Engineer: The lone tryptophan in this target's sequence lies on a helix that supplies much of the binding site, so I'd start there. The target is HypC, a bacterial hydrogenase assembly protein, and the binder is a 75-residue minibinder.

Target sequence: MCLAVPMTITNIEGRRAVAEARGVVTSVDISLMPDVKKGDRVIVHAGFIIEKLDEEAAREIDKVWDQFLEQLEKEESV
Starting binder: SRESVIRAIKYQFPALGRYLKRLSPEAYERFKAEYEETIKALKNPESDDNRIQGKYFMEFNMAFEKIAAEAEAAQ

What does the binder do around that tryptophan?

Analyst: It surrounds W65 with greasy side chains. On the binder's helix 3, F57 packs against target V64, W65 and F68, while M58 touches C2 and W65. Helix 1 lies along target A57, E60, I61 and V64, and reaches strand residues such as I43 and I50. Charged pairs sit around the edge. Every structure and every verdict here is computed; nothing has been measured, so real binding remains unknown.

Engineer: Round one has A8->Y on helix 1 and M58->W on helix 3. A8 packs on target I61 and V64; M58 packs on C2 and W65. What is the impact on predicted binding strength?

Analyst: Predicted binding strength decreases, by a large margin, so the template stays. Y8 still meets I61 and V64, but W58 now touches L3 instead of C2 and W65. Binder V5 also loses V64, and R51 loses its salt bridge with E75. Tyrosine's bulk where alanine fitted is a likely part of the problem, though the two mutations aren't separated.

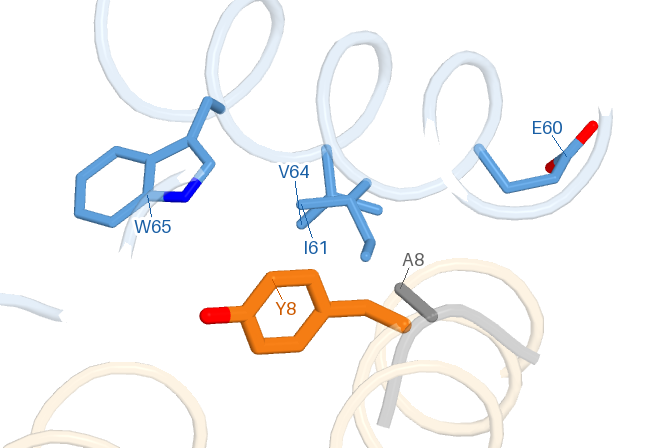
A8->Y beside target E60, I61, V64 and W65, with the old side chain in gray, the new one in orange and the target's residues in blue. Each close-up shows one of several predicted models, with close polar atoms joined by dashes; the description keeps to bonds found in a majority of the models.

Engineer: Next, three helix 3 mutations: F64->Y, A68->T and E72->Q. F64 packs on target H45, A68 only grazes it, and E72 hydrogen-bonds to it. Gain, loss or no change?

Analyst: A predicted loss, and the template is kept. Y64 still packs on H45 and T68 now does too, but Q72 hardly reaches it. Losing E72's hydrogen bond may outweigh the added threonine contact.

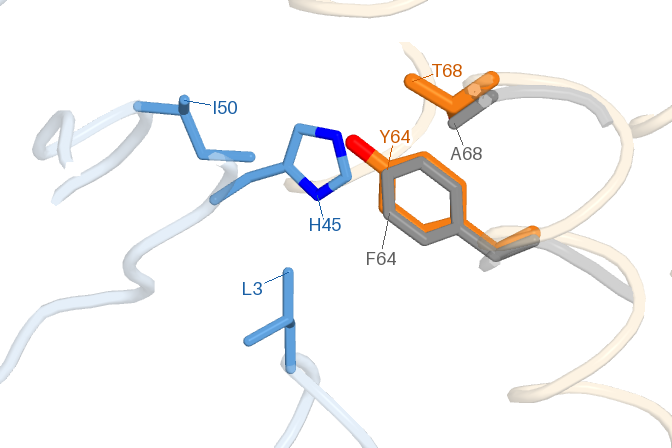
F64->Y and A68->T near target L3, H45 and I50.

Engineer: This round combines Y11->F and L16->H on helix 1 with E72->K on helix 3. Y11 hydrogen-bonds to target E56 and packs on E56, A57, E60 and I61. L16 packs on I43, and E72 bonds to H45. Helps, hurts or neutral?

Analyst: Hurts, badly, in the predictions; the template is unchanged. F11 keeps the packing but not the hydrogen bond. H16 still touches I43, K72 still bonds to H45, and the backbone of binder S1 gains a hydrogen bond to Q67. The contacts don't explain so large a drop. One possibility is that histidine's polar ring suits greasy I43 poorly.

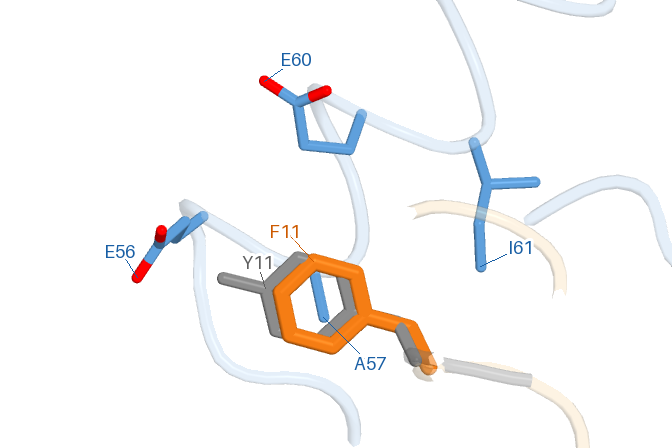
Y11->F facing target E56, A57, E60 and I61.

Engineer: Now R7->H and A15->F on helix 1, plus F57->Q on helix 3. R7 forms a salt bridge with target E60, A15 packs on E51, and F57 covers V64, W65 and F68. What is the net effect on binding?

Analyst: A large net loss is predicted, so none of the three is carried forward. The model no longer settles on a reliable placement for the binder, which leaves no new contacts to interpret. Replacing an aromatic ring with a polar chain beside W65 and F68 is a plausible contributor, but R7->H and A15->F could matter as much.

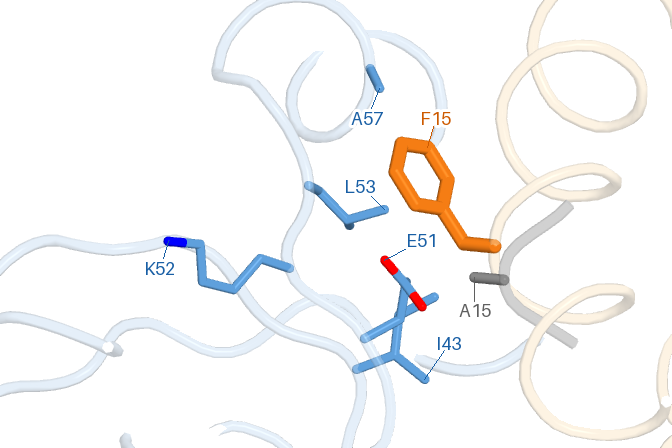
A15->F near target I43, E51, K52, L53 and A57.

Engineer: A8 comes up again, as A8->I, together with N50->H on helix 3. A8 packs on target I61 and V64, and N50 hydrogen-bonds to Q67. Describe the consequence.

Analyst: Decline, and a steep one by prediction. The template holds. Again the binder has no dependable modelled position, so the new contacts can't be read. Isoleucine is much larger than alanine, so crowding at position 8 is a reasonable suspicion, with N50->H not excluded.

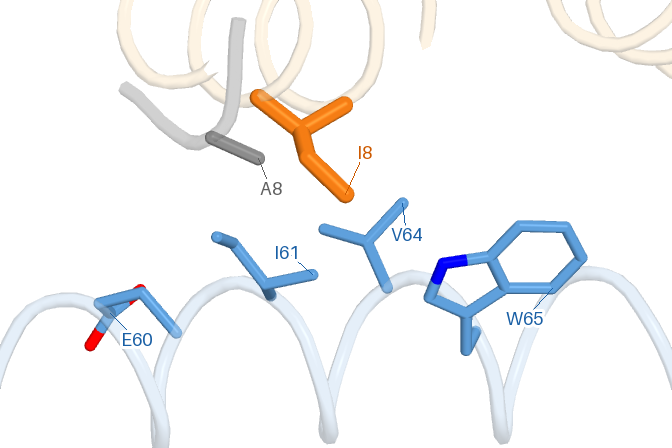
A8->I beside target E60, I61, V64 and W65.

Engineer: The next set is R18->N on helix 1, with N61->H and A69->E on helix 3. R18 forms a salt bridge with target E51, N61 lightly touches A4 and W65, and A69 has no lasting target contact. Is it correct to say this variant outperforms the template?

Analyst: Incorrect; it is predicted to underperform, and the template remains. H61 gains packing on A4 and W65, and the side chain of binder Q12 picks up a hydrogen bond to the backbone of A4. But N18 has no steady contact, and E69 adds none. The likely cost is the salt bridge, since asparagine is short and uncharged.

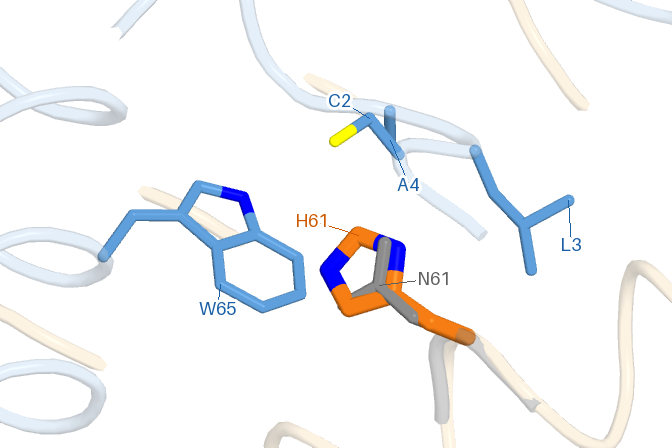
N61->H near target C2, L3, A4 and W65.

Engineer: Here A8->V and A15->V on helix 1 join E72->Q on helix 3. A8 touches target I61 and V64, A15 packs on E51, and E72 bonds to H45. What is the impact on binding strength?

Analyst: Predicted binding strength decreases, and the template stays put. V8 adds E60 to its contacts and V15 keeps E51, but Q72 barely meets H45. Y11 shifts too: it gains L53 while losing its packing on E56 and E60 and its hydrogen bond to E56. The bigger side chain at position 8 may be displacing its neighbor.

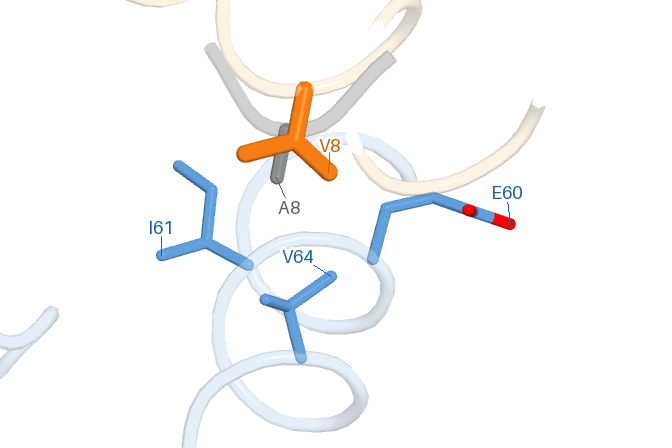
A8->V beside target E60, I61 and V64.

Engineer: This round has A15->L on helix 1, with N50->Y and F57->V on helix 3. A15 packs on target E51, N50 bonds to Q67, and F57 packs on V64, W65 and F68. Gain, loss or no change?

Analyst: A large predicted loss, with nothing carried forward. The modelled placement is unreliable, so there are no new contacts to read. Valine is smaller than phenylalanine and has no ring to offer W65 and F68, which may contribute, but the other two mutations are confounded with it.

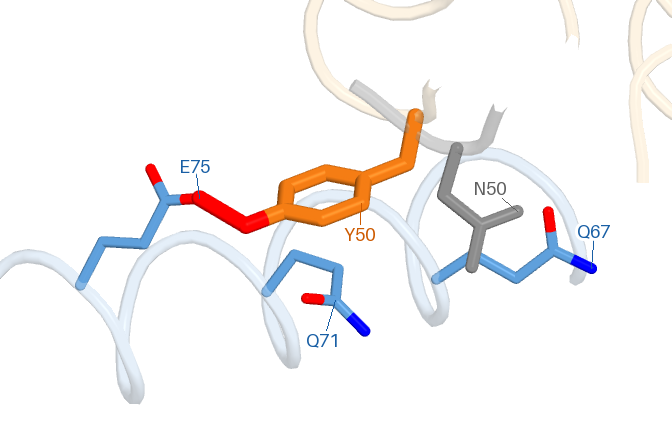
N50->Y near target Q67, Q71 and E75.

Engineer: Next come Q12->V and R18->Q on helix 1, and N50->H on helix 3. Q12 packs on target I61, R18 pairs with E51, and N50 hydrogen-bonds to Q67. How do you rate it: helps, hurts or neutral?

Analyst: Hurts, by prediction, and the template is retained. V12 packs on both I43 and I61, M58 gains F68, and N61's side chain gains a hydrogen bond to the backbone of A4. Against that, Q18 and H50 hold no steady contacts, and Y11 loses I61. As with R18->N, an uncharged residue can't replace the salt bridge to E51.

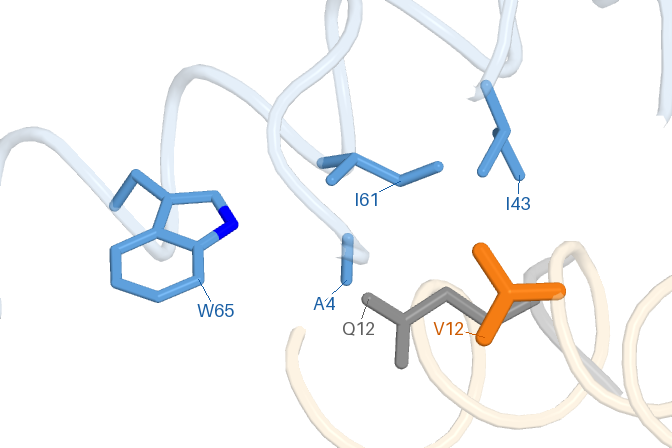
Q12->V near target A4, I43, I61 and W65.

Engineer: Now three on helix 3: F64->L, E65->R and E72->R. F64 packs on target H45, E65 lightly touches C2, L3 and H45, and E72 bonds to H45. What is the net effect?

Analyst: A large net loss in predicted binding, so the template doesn't change. R65 packs on C2 and H45, but L64 and R72 now only brush H45. Leucine lacks the aromatic ring of phenylalanine, which probably weakens that patch, along with the lost E72 hydrogen bond.

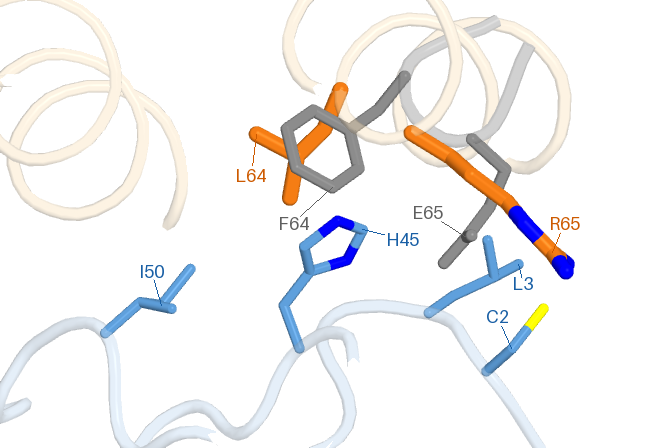
E65->R and F64->L around target C2, L3, H45 and I50.

Engineer: This one pairs Y11->I on helix 1 with E46->D in a loop and E65->L on helix 3. Y11 bonds to target E56 and packs on E56, A57, E60 and I61. E46 has no steady contact, and E65 lightly touches C2, L3 and H45. One word?

Analyst: Improvement, as predicted. All three mutations enter the template. I11 keeps A57, E60 and I61 but gives up E56, so that hydrogen bond looks dispensable. L65 packs on C2, M58 gains F68, and D46 stays clear of the target. Swapping a charged side chain for a greasy one beside C2 is a plausible benefit, though the shares can't be divided.

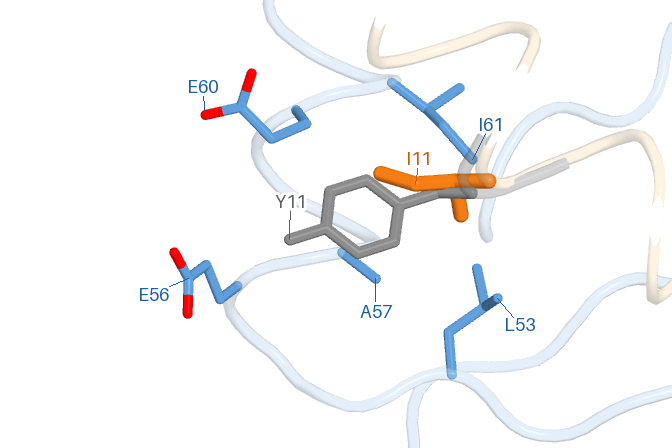
Y11->I facing target L53, E56, A57, E60 and I61.

Engineer: On that template, G17->S on helix 1 joins R51->M and G54->F on helix 3. G17 has no steady contact, R51 lightly touches target Q71 and E75, and G54 just grazes F68. Does this variant outperform the template?

Analyst: Correct; it is predicted to outperform it, and all three are carried forward. F54 packs on V64, Q67 and F68, and M51 on F68 and Q71, while S17 touches nothing steadily. Nearby, L16 and F64 gain L3, and F57 gains A4. A8 loses V64, L16 loses A4, and M58 loses L3. The likely gain is greasy surface against F68, where glycine had no side chain to offer.

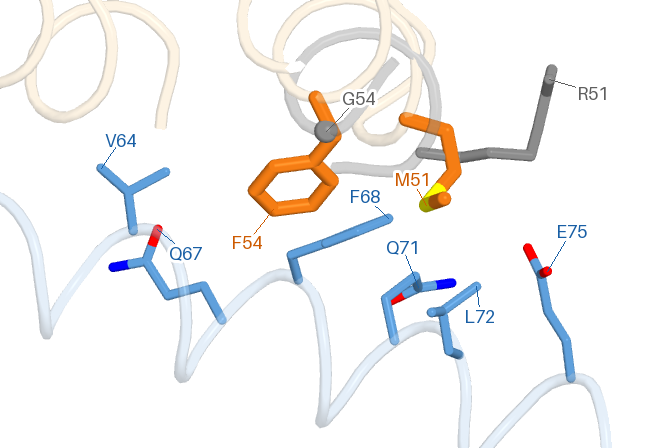
R51->M and G54->F near target V64, Q67, F68, Q71, L72 and E75.

Engineer: P45->V in a loop now comes with M51->K on helix 3. P45 has no steady contact, and M51 packs on target F68 and Q71. What is the impact on binding strength?

Analyst: Predicted binding strength is about unchanged, so the template keeps P45 and M51. K51 trades its packing for a salt bridge with E75, and V45 still touches nothing steadily. The new charge pair may roughly repay the lost greasy contact.

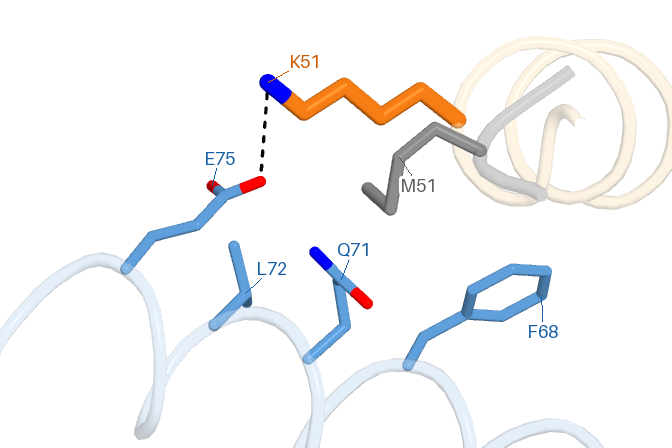
M51->K near target F68, Q71, L72 and E75.

Engineer: Next, R7->H on helix 1 with F54->Y and N61->Q on helix 3. R7 pairs with target E60 but also lies near K63, a like charge. F54 packs on V64, Q67 and F68, and N61 lightly touches L3 and A4. Gain, loss or no change?

Analyst: A large predicted loss; the template stands. Y54 keeps all three contacts and Q61 packs on C2 and A4, yet H7 has no steady contact. The missing salt bridge to E60 is the clearest deficit, and apparently matters more than any relief from K63.

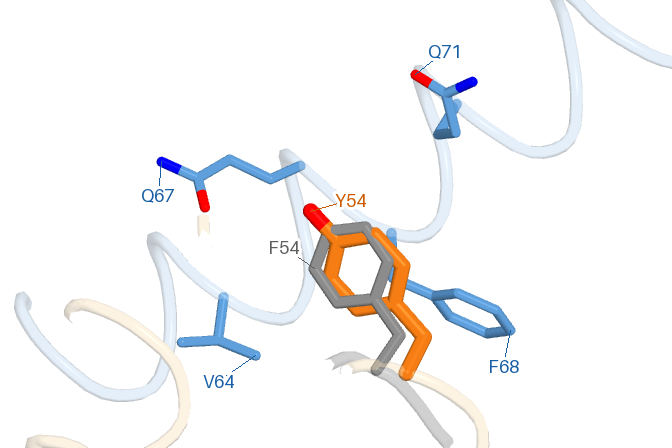
F54->Y near target V64, Q67, F68 and Q71.

Engineer: This round is L16->V on helix 1 and A74->Q near the end of helix 3. L16 packs on target L3, and A74 has no steady contact. Helps, hurts or neutral?

Analyst: Helps, in the predictions, and both mutations join the template. V16 still packs on L3, and Q74 remains off the target. Elsewhere, S4 gains a hydrogen bond to Q67, Q12 packs on L3, and Y19 reaches L32. A15 loses E51, M51 loses Q71, and L65 loses L3. The smaller valine may let helix 1 settle better, but that is tentative.

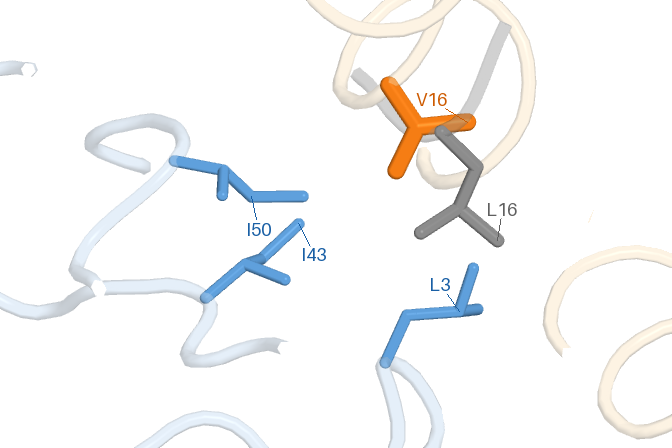
L16->V near target L3, I43 and I50.

Engineer: Now T38->I on helix 2, with N50->V and M51->K on helix 3. T38 has no steady contact, N50 lightly touches target Q71, and M51 packs on F68. What is the net effect?

Analyst: A net loss in predicted binding, and the template is kept. V50 packs on F68 and Q71, and A15 regains E51. But K51 finds no steady partner this time, I38 touches nothing steadily, Q12 loses L3, and F54 loses V64. Losing methionine's greasy contact without gaining a salt bridge is a likely factor.

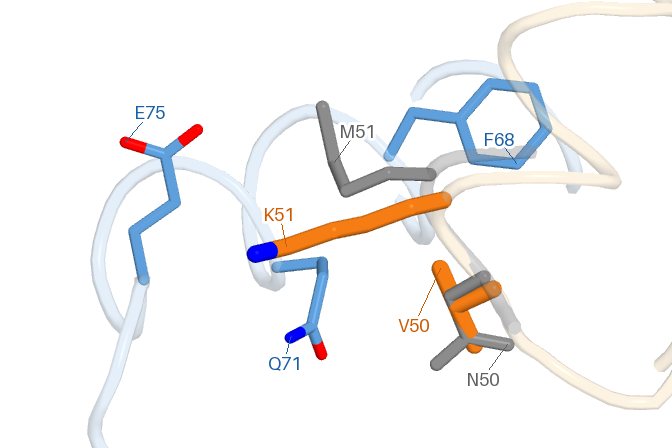
N50->V and M51->K near target F68, Q71 and E75.

Engineer: So which design finishes as the overall best?

Analyst: The template from the L16->V and A74->Q round. It carries Y11->I, L16->V, G17->S, E46->D, R51->M, G54->F, E65->L and A74->Q, and is predicted to be far better than the start.

Final binder: SRESVIRAIKIQFPAVSRYLKRLSPEAYERFKAEYEETIKALKNPDSDDNMIQFKYFMEFNMAFLKIAAEAEAQQ

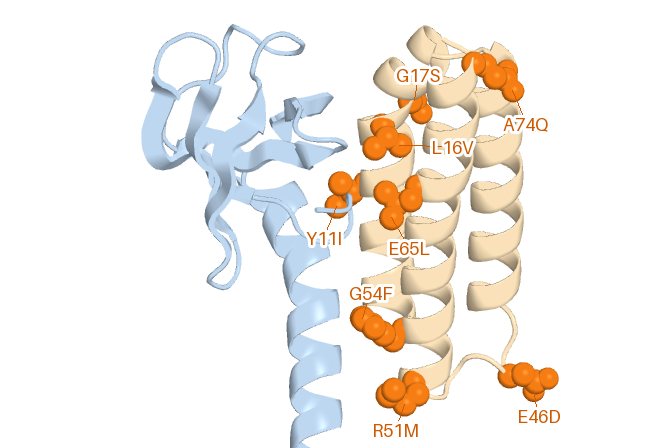
The whole final complex, with the target in pale blue, the binder in pale orange, and the side chains that differ from the start as orange spheres.

Engineer: What does this target want from a binder?

Analyst: The predictions favor a greasy, partly aromatic helix 3 against the target's W65 helix. F57 covers A4, V64 and W65, F54 covers V64, W65 and F68, and F64 meets L3 and H45. Polar or smaller replacements at 57, and leucine at 64, appear only in losing rounds. M51 suits F68; lysine there breaks even once and loses once. Leucine at 65 suits C2.

On helix 1, position 8 should stay small: tyrosine, isoleucine and valine all come with losses, though never alone. Isoleucine at 11 and valine at 16 fit the greasy stretch, whereas histidine at 16 appears in a losing round.

At the edge, keep R7 for target E60, R18 for E51 and E72 for H45. Every replacement tried at these positions falls in a losing round, and all but lysine at 72 lose the contact. Since mutations were always combined, these are leanings rather than isolated effects. The broader caution is that an added contact doesn't guarantee a better prediction: avoid buying one with extra bulk at position 8 or a lost salt bridge.